The target is MadC, the malonyl-S-ACP:biotin-protein carboxyltransferase of Malonomonas rubra. The site spans an acid-rich helix and neighbouring strands and loops, and the binder is a nanobody, numbered sequentially along its chain.

Target sequence: AKWTELQDKSFLEATARERAVGIVDEGTFTEFCGPFDKIYSPHLPLMGEAIEYDDGLVAGVGKIGKKPIFVISQEGRFIGGSIGEVSGAKMVKTIQLASDLYEEMVSEKPDLPEEMRPAVVISFETGGVRLHEANAGLLAHAEVMDQIQNCRGRVPIISLIGSRVGCFGGMGFVAAATDVIIMSQFGRLGLTGPEVIEQEMGKDEFDASDRALVYRTTGGKHKYIIGDCNYLAADSIRSFRETTTAVLQKPMEEIETFRRIGSMEKIKEQIELVKLSVSLKPKDSMDVWAHAGNENPESLINMTLDEFLAQAKRLKA

Starting binder: EVQLVESGGGVVQPGRSLRLSCAASGFTFSSYYMHWVRQAPGKGLEWIGYIYHSGKTFYNPSLKSLVTISRDDSTNTLYLQMNSLRAEDTAIYYCAKGTPLYEALTKGRSFDYWGKGTLVTVSS

Backbone model:
Amino acid sequence: AKWTELQDKSFLEATARERAVGIVDEGTFTEFCGPFDKIYSPHLPLMGEAIEYDDGLVAGVGKIGKKPIFVISQEGRFIGGSIGEVSGAKMVKTIQLASDLYEEMVSEKPDLPEEMRPAVVISFETGGVRLHEANAGLLAHAEVMDQIQNCRGRVPIISLIGSRVGCFGGMGFVAAATDVIIMSQFGRLGLTGPEVIEQEMGKDEFDASDRALVYRTTGGKHKYIIGDCNYLAADSIRSFRETTTAVLQKPMEEIETFRRIGSMEKIKEQIELVKLSVSLKPKDSMDVWAHAGNENPESLINMTLDEFLAQAKRLKA
Amino acid sequence: EVQLVESGGGVVQPGRSLRLSCAASGFTFSSYYMHWVRQAPGKGLEWIGYIYHSGKTFYNPSLKSLVTISRDDSTNTLYLQMNSLRAEDTAIYYCAKGTPLYEALTKGRSFDYWGKGTLVTVSS
Repeated sequence: AKWTELQDKSFLEATARERAVGIVDEGTFTEFCGPFDKIYSPHLPLMGEAIEYDDGLVAGVGKIGKKPIFVISQEGRFIGGSIGEVSGAKMVKTIQLASDLYEEMVSEKPDLPEEMRPAVVISFETGGVRLHEANAGLLAHAEVMDQIQNCRGRVPIISLIGSRVGCFGGMGFVAAATDVIIMSQFGRLGLTGPEVIEQEMGKDEFDASDRALVYRTTGGKHKYIIGDCNYLAADSIRSFRETTTAVLQKPMEEIETFRRIGSMEKIKEQIELVKLSVSLKPKDSMDVWAHAGNENPESLINMTLDEFLAQAKRLKA
Repeated sequence: EVQLVESGGGVVQPGRSLRLSCAASGFTFSSYYMHWVRQAPGKGLEWIGYIYHSGKTFYNPSLKSLVTISRDDSTNTLYLQMNSLRAEDTAIYYCAKGTPLYEALTKGRSFDYWGKGTLVTVSS
């Protein structure tokens, strides 16, 4: 489909490739090791041994304005978006290339303008690790986390969550480690389960075994209200692209302030919300919203995106 | 102008080790990734591996256990250490300057300059 037609396409319904192409400027996307690239792909020397075929993950580089944008886009229609050996290696290497480009650029020009700083955009769509490749998938999660850490302060990483499968398993933790999380109301994020919080805080302060709380708290509107994601976009490639563009115009030091993990105050806030949710024994997110001061939580479900954002800002105040 | 001069080739017996050097000039050596490539008689080019300015390396999987690439940015020198040499390692060995990364990724050219090569012959 033409790039301009992609802009109006539902982010939920789009393929991984449509999302990747549509997020960057028209005509700028170069895909790494696509389904027709083999041993002779010009990207093989730069991508290394890990990339010989698609494996359900689209990776490449494009631009937004002057800014190089490395895109990683998972395809849920391929084995549920599960992470295997090849897709894991593609993800790790794509993030590494972004930091390598940053290092090359600053070595040539130490006062690199912010408008030229490379960035990474990850469109998640995964249920987790692929069972028949589990060891390689788990290693890939650790390697992705290493590359995210290597990018901190240098290369911003933006998470997009609005696809049909959502973002679950270890990739929820990966998304939480990125700088900014943008969700649509249809996005689902199995973020930082109680187990991650329990590891940081100790079991006596937080019991990760409360499955009812974890089960009911994945939707984009709820995640925005409780601060698990930073921005809420409409369900279109255009809305995700415009939100991403706006975030990336900010200086790197401001982008870092959006990072979800690494603040003890934020962790304590999440613990209090979990405790509240358990004590209310809620059936869904509307019970939590009512307790947080929204007198008509059913109306939040039916609101337009703009109306929801206005009301949500009041609730978070 | 970019110049790359390989050295250290020659005749060597099977099972022995050899270290090749590549002297670089005409560009900011420390800013670019560097490659080793070889061509055996009657065969096409075979990529050996690269090294980035960070020191991170990546190798052709079929050669990974046999080679080590290193660089010395203070002398603008790239090295290839080869171990347990075999007759099939007989080739002309080239060092090559990586194309600036964004161009390499988007225009499909991994190398923009390379040297004349140095011949390694593995024979008894």

All structures and binding outcomes here are computed, and only experiments could confirm them.

## Candidate 1

Problem: Binder Lys56 in CDR2 grazes target Gln96, and binder Thr106 in CDR3 grazes target Thr30 and Val61. Should Lys56Arg with Thr106Gln bind worse than the start?

Solution: Yes, far worse, by prediction. No reliable pose emerges, so contacts cannot explain why.

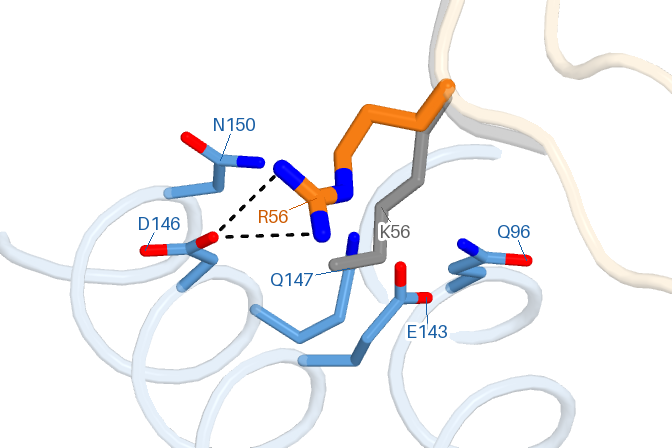
Lys56Arg (old side chain gray, new orange) with target Gln96, Glu143 and Asp146 (blue), the old binder overlaid on the new pose. Only one of the repeated predictions is pictured each time, with dashes for its possible hydrogen bonds; the discussion ignores those that don't recur across predictions.

## Candidate 2

Problem: Binder Tyr33 in CDR1 rests against target Leu46. Does Tyr33His with Lys56Arg make a weaker or stronger partner?

Solution: Neither, in the model. Arg56 forms a salt bridge with target Asp100, but His33 holds no contact and the pose shifts. Gains and losses may cancel.

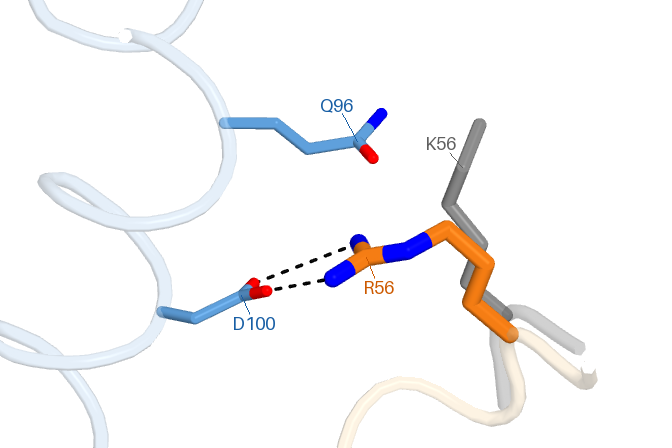
Lys56Arg with target Gln96 and Asp100.

## Candidate 3

Problem: How would binding shift with Tyr33Trp alone, enlarging the ring beside target Leu46?

Solution: Predicted binding hardly moves, so the start remains the current lead. Trp33 touches the same leucine, and contacts elsewhere are traded.

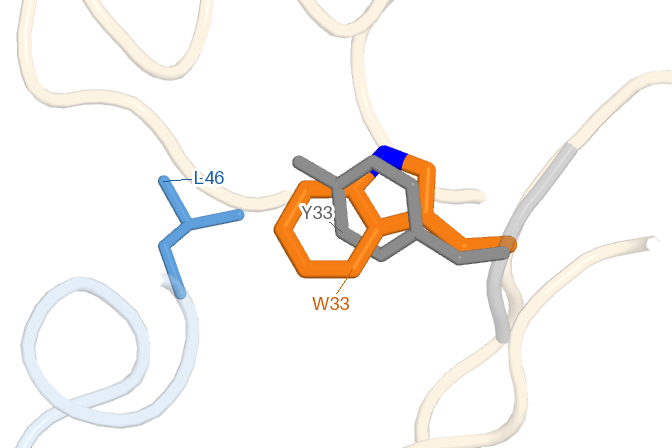
Tyr33Trp with target Leu46.

## Candidate 4

Problem: Binder Lys97 in CDR3 has no lasting target contact. Can we order Lys97Thr with Lys56Arg without losing binding?

Solution: No, predicted binding drops sharply, with no dependable pose. Lys97 might support the loop's shape, but its effect is not isolated.

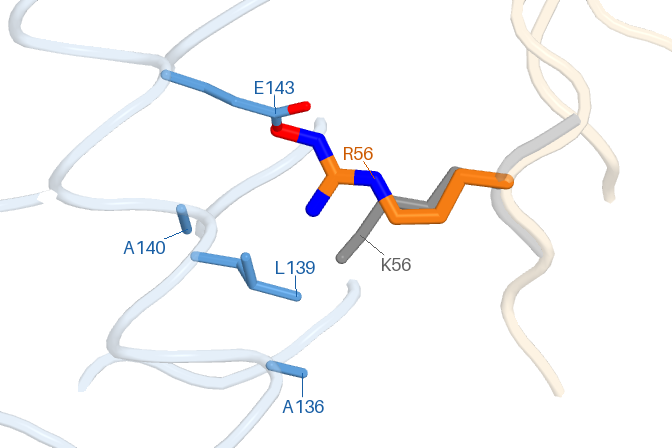
Lys56Arg with target Leu139 and Glu143, the old binder overlaid on the new pose.

## Candidate 5

Problem: In CDR2, His53 hydrogen-bonds to target Glu103, and Phe58 lies against target Gly48. Should His53Arg with Phe58Glu bind worse?

Solution: No, it is predicted to bind better and becomes the current lead. Arg53 rests on target Glu103, Glu58 has no steady partner, and binder Tyr32 reaches target Glu104. Arginine's charge may suit the acidic helix.

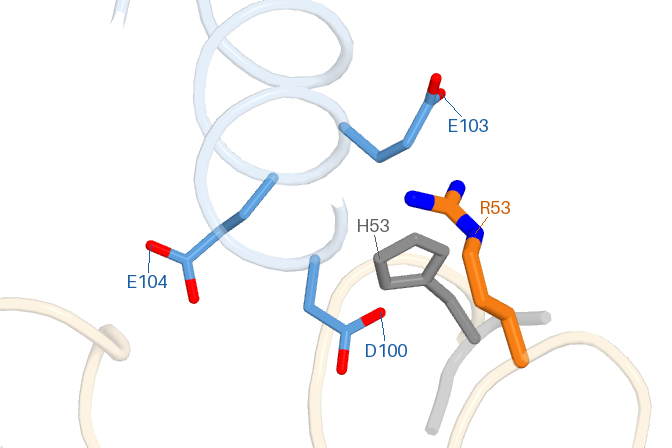
His53Arg with target Asp100, Glu103 and Glu104.

## Candidate 6

Problem: Binder Lys56 now forms a salt bridge with target Asp100. Is the binder weaker or stronger with Lys56Gln plus the reversions Arg53His and Glu58Phe?

Solution: Much weaker, the prediction suggests, and without a convincing pose. Removing both positive charges beside the helix may be responsible.

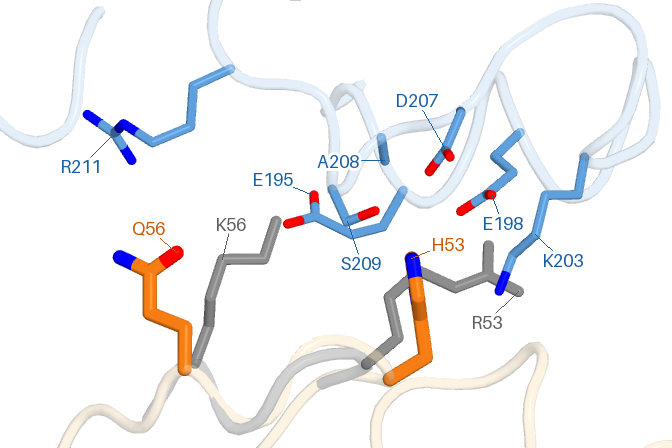
Arg53His and Lys56Gln with target Glu195, Glu198 and Asp207, the old binder overlaid on the new pose.

## Candidate 7

Problem: How would binding shift with Arg53Lys, Lys56Arg and Glu58Phe, swapping the basic side chains facing target Glu103 and Asp100?

Solution: It is predicted to weaken greatly, and no pose is trustworthy. Positive charge at these positions is apparently not enough.

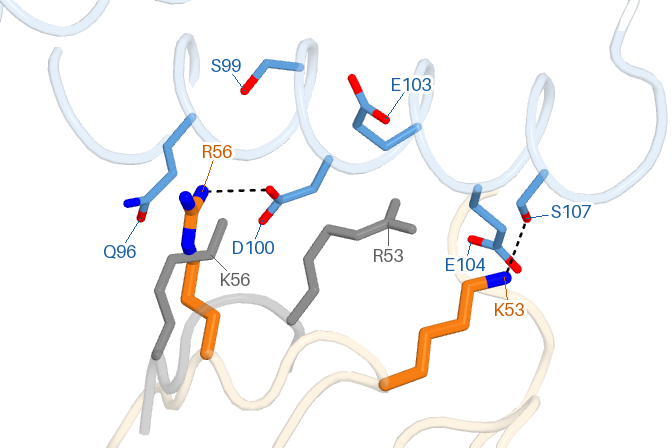
Lys56Arg and Arg53Lys with target Gln96, Asp100 and Glu103.

## Candidate 8

Problem: Binder Ser31 hydrogen-bonds to target Ser107, Lys56 pairs with target Asp100, Thr99 brushes target Glu104, and Leu105 sits on target Phe32 and Phe70. Can we safely order Ser31Leu, Lys56Leu, Thr99Gly and Leu105Gln together?

Solution: No, modelled binding drops. The binder docks differently, with Leu31 on those phenylalanines and Gln105 bonding to the backbone of target Glu26. Moving hydrophobic side chains into polar positions, and the reverse, probably spoils the original fit.

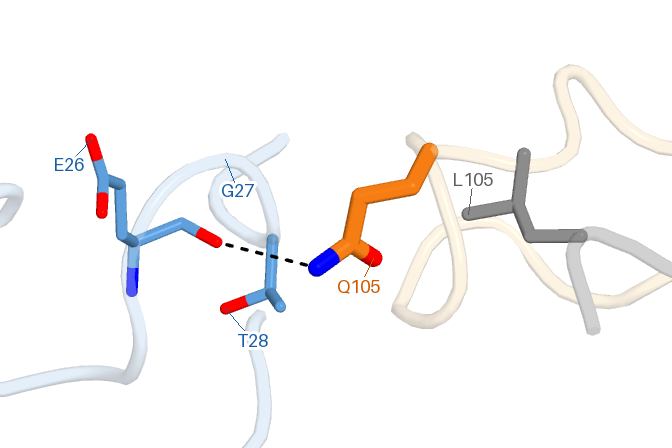
Leu105Gln with target Glu26 and Gly27, the old binder overlaid on the new pose.

## Candidate 9

Problem: Binder Tyr102 in CDR3 nestles among target Val61, Lys63, Pro68 and Leu101. Should Tyr102Phe, with Arg53His, Lys56Arg and Glu58Phe in CDR2, bind worse than the current lead?

Solution: No, predicted binding is slightly better. Phe102 keeps the same neighbours, a largely nonpolar group that may prefer a ring without a hydroxyl. Arg56 hydrogen-bonds to target Gln96 and pairs with target Asp100, His53 bonds to target Glu103, and Phe58 meets target Pro45. This becomes the current lead, differing from the start only by Lys56Arg and Tyr102Phe.

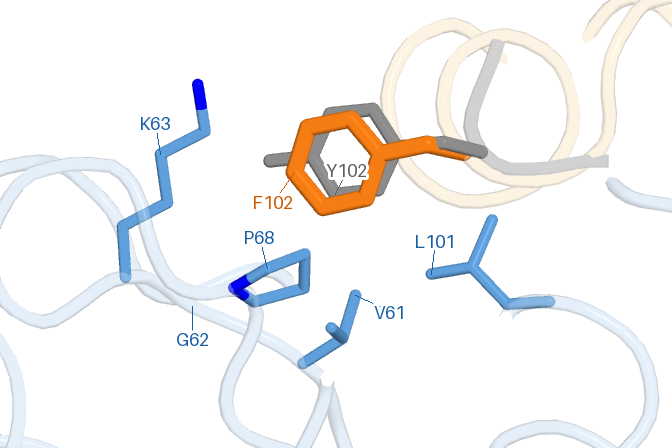
Tyr102Phe with target Val61, Lys63, Pro68 and Leu101.

## Candidate 10

Problem: Binder Gly98 in CDR3 makes no stable target contact. Does Gly98Ala, with Phe102Tyr restoring the hydroxyl, give a weaker or stronger partner?

Solution: Far weaker, as computed. Tyr102 keeps the ring's contacts, but the pose shifts and binder Tyr33 loses its hydrogen bond to target Asp100. Ala98 gains no contact and may disturb the loop, though either change could be responsible.

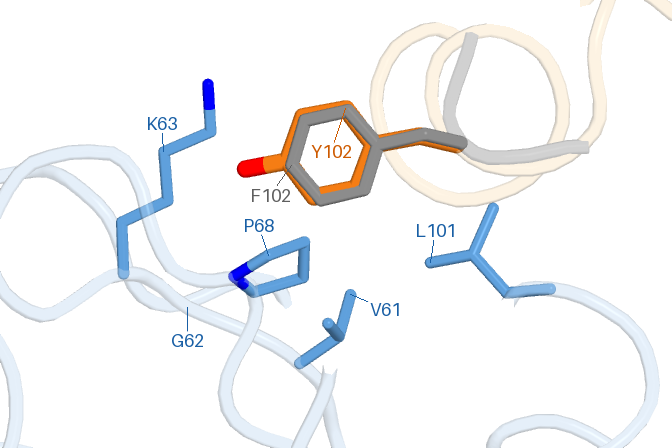
Phe102Tyr with target Val61, Lys63, Pro68 and Leu101.

## Candidate 11

Problem: How would binding respond to Phe102Tyr with Leu105Ile, reshaping the side chain on target Phe32 and Phe70?

Solution: It is expected to weaken greatly. Ile105 adds contacts with target His43 and Val61, while binder Leu101 leaves target Leu97 and binder Tyr52 loses a hydrogen bond to target Glu103. These exchanges do not clearly explain so large a drop.

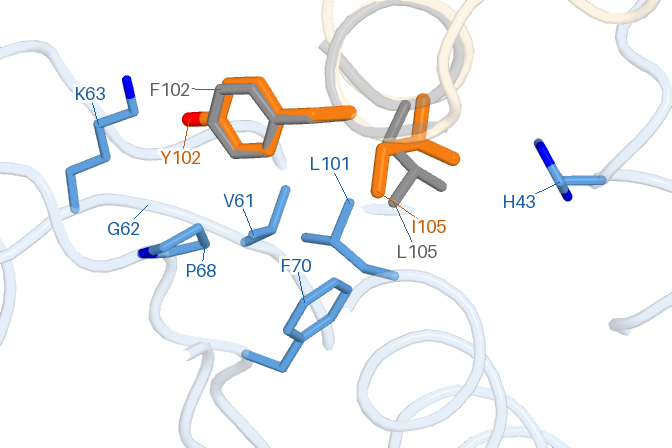
Phe102Tyr and Leu105Ile with target His43, Val61, Pro68 and Phe70.

## Candidate 12

Problem: Binder Tyr32 in CDR1 touches target Glu104 and hydrogen-bonds to target Glu108. Can we order Tyr32Trp with Phe102Tyr and keep binding?

Solution: No, predicted binding falls steeply. Trp32 keeps both partners, but the pose shifts and hydrogen bonds to target Ser107 and Asp100 disappear. Every return to Tyr102 has fared badly, which casts suspicion on the hydroxyl, although it never changes alone.

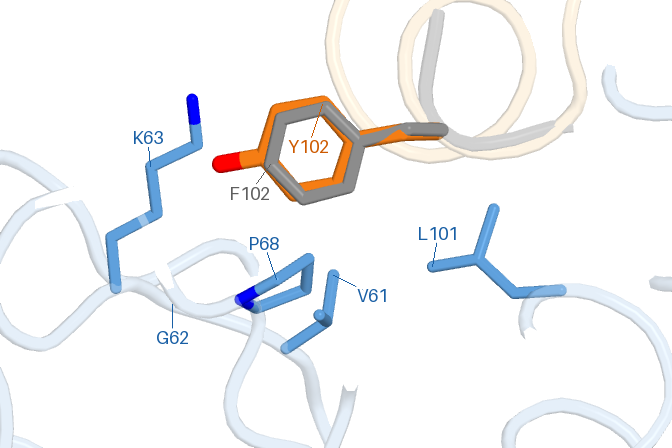
Phe102Tyr with target Val61, Lys63, Pro68 and Leu101.

## Candidate 13

Problem: Binder Thr28 in CDR1 skims target Ser107 and Glu108, while Phe58 leans on target Pro45. Should Thr28Arg with Phe58Glu bind worse?

Solution: No, it is predicted to bind better, and both changes are kept. Arg28 forms a salt bridge with target Glu108, and Glu58 forms one with target Lys93. Matching charges at both ends of this helical stretch probably helps.

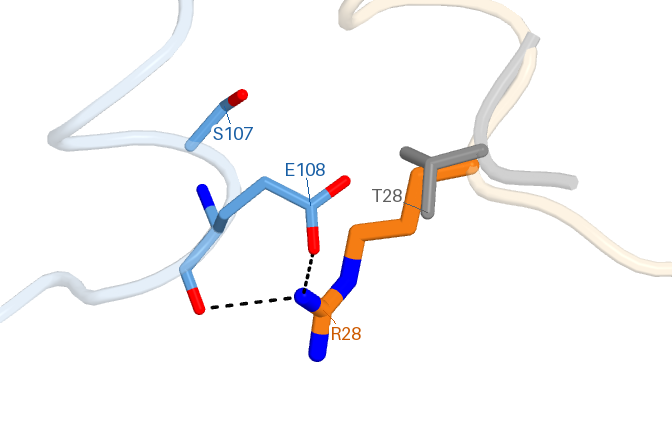
Thr28Arg with target Ser107 and Glu108.

## Candidate 14

Problem: Binder Gly98 still has no regular target partner. Does Gly98His alone weaken or strengthen binding?

Solution: It greatly weakens predicted binding, leaving no credible pose. Together with the alanine result, this suggests that CDR3 needs glycine's small size or backbone freedom here.

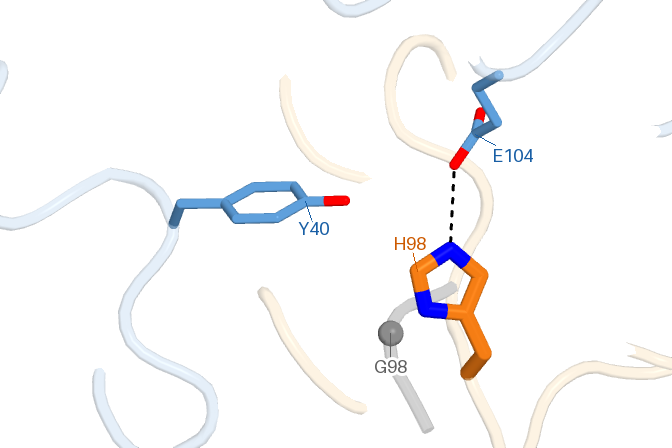
Gly98His with target Tyr40 and Glu104.

## What the target wants

The best design is candidate 13, which carries Thr28Arg, Lys56Arg, Phe58Glu and Tyr102Phe. It is predicted to bind far better than the start, with moderate confidence in its interface.

Final binder: EVQLVESGGGVVQPGRSLRLSCAASGFRFSSYYMHWVRQAPGKGLEWIGYIYHSGRTEYNPSLKSLVTISRDDSTNTLYLQMNSLRAEDTAIYYCAKGTPLFEALTKGRSFDYWGKGTLVTVSS

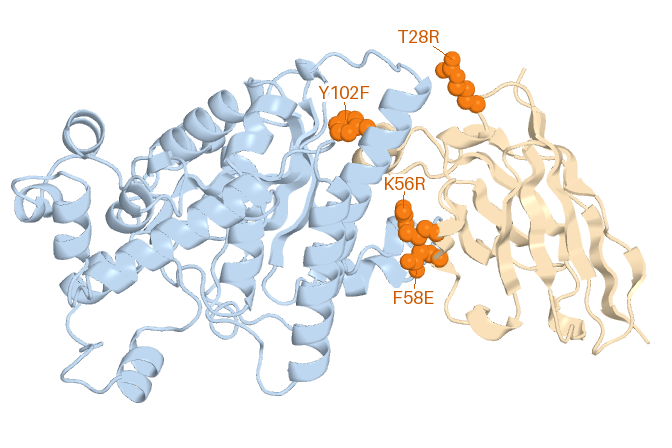
The final complex, with the target pale blue, the binder pale orange and side chains that differ from the start as orange spheres.

Along the helix, the predictions favor complementary charges: binder Arg28 for target Glu108, Arg56 for target Asp100, and Glu58 for target Lys93. None is tested alone, and Arg56 also appears in poorly ranked candidates. Binder Ser31, Tyr32, Tyr33 and Tyr52 add hydrogen bonds along the same helix.

In CDR3, they favor nonpolar side chains: binder Leu101 against target Leu97 and Leu101, Phe102 beside target Val61 and Pro68, and Leu105 on target Phe32 and Phe70.

They argue against enlarging binder Gly98. Less certainly, since the changes come in combinations, they also disfavor a neutral residue at binder position 56, tryptophan at 32, a return to tyrosine at 102, and glutamine or isoleucine at 105.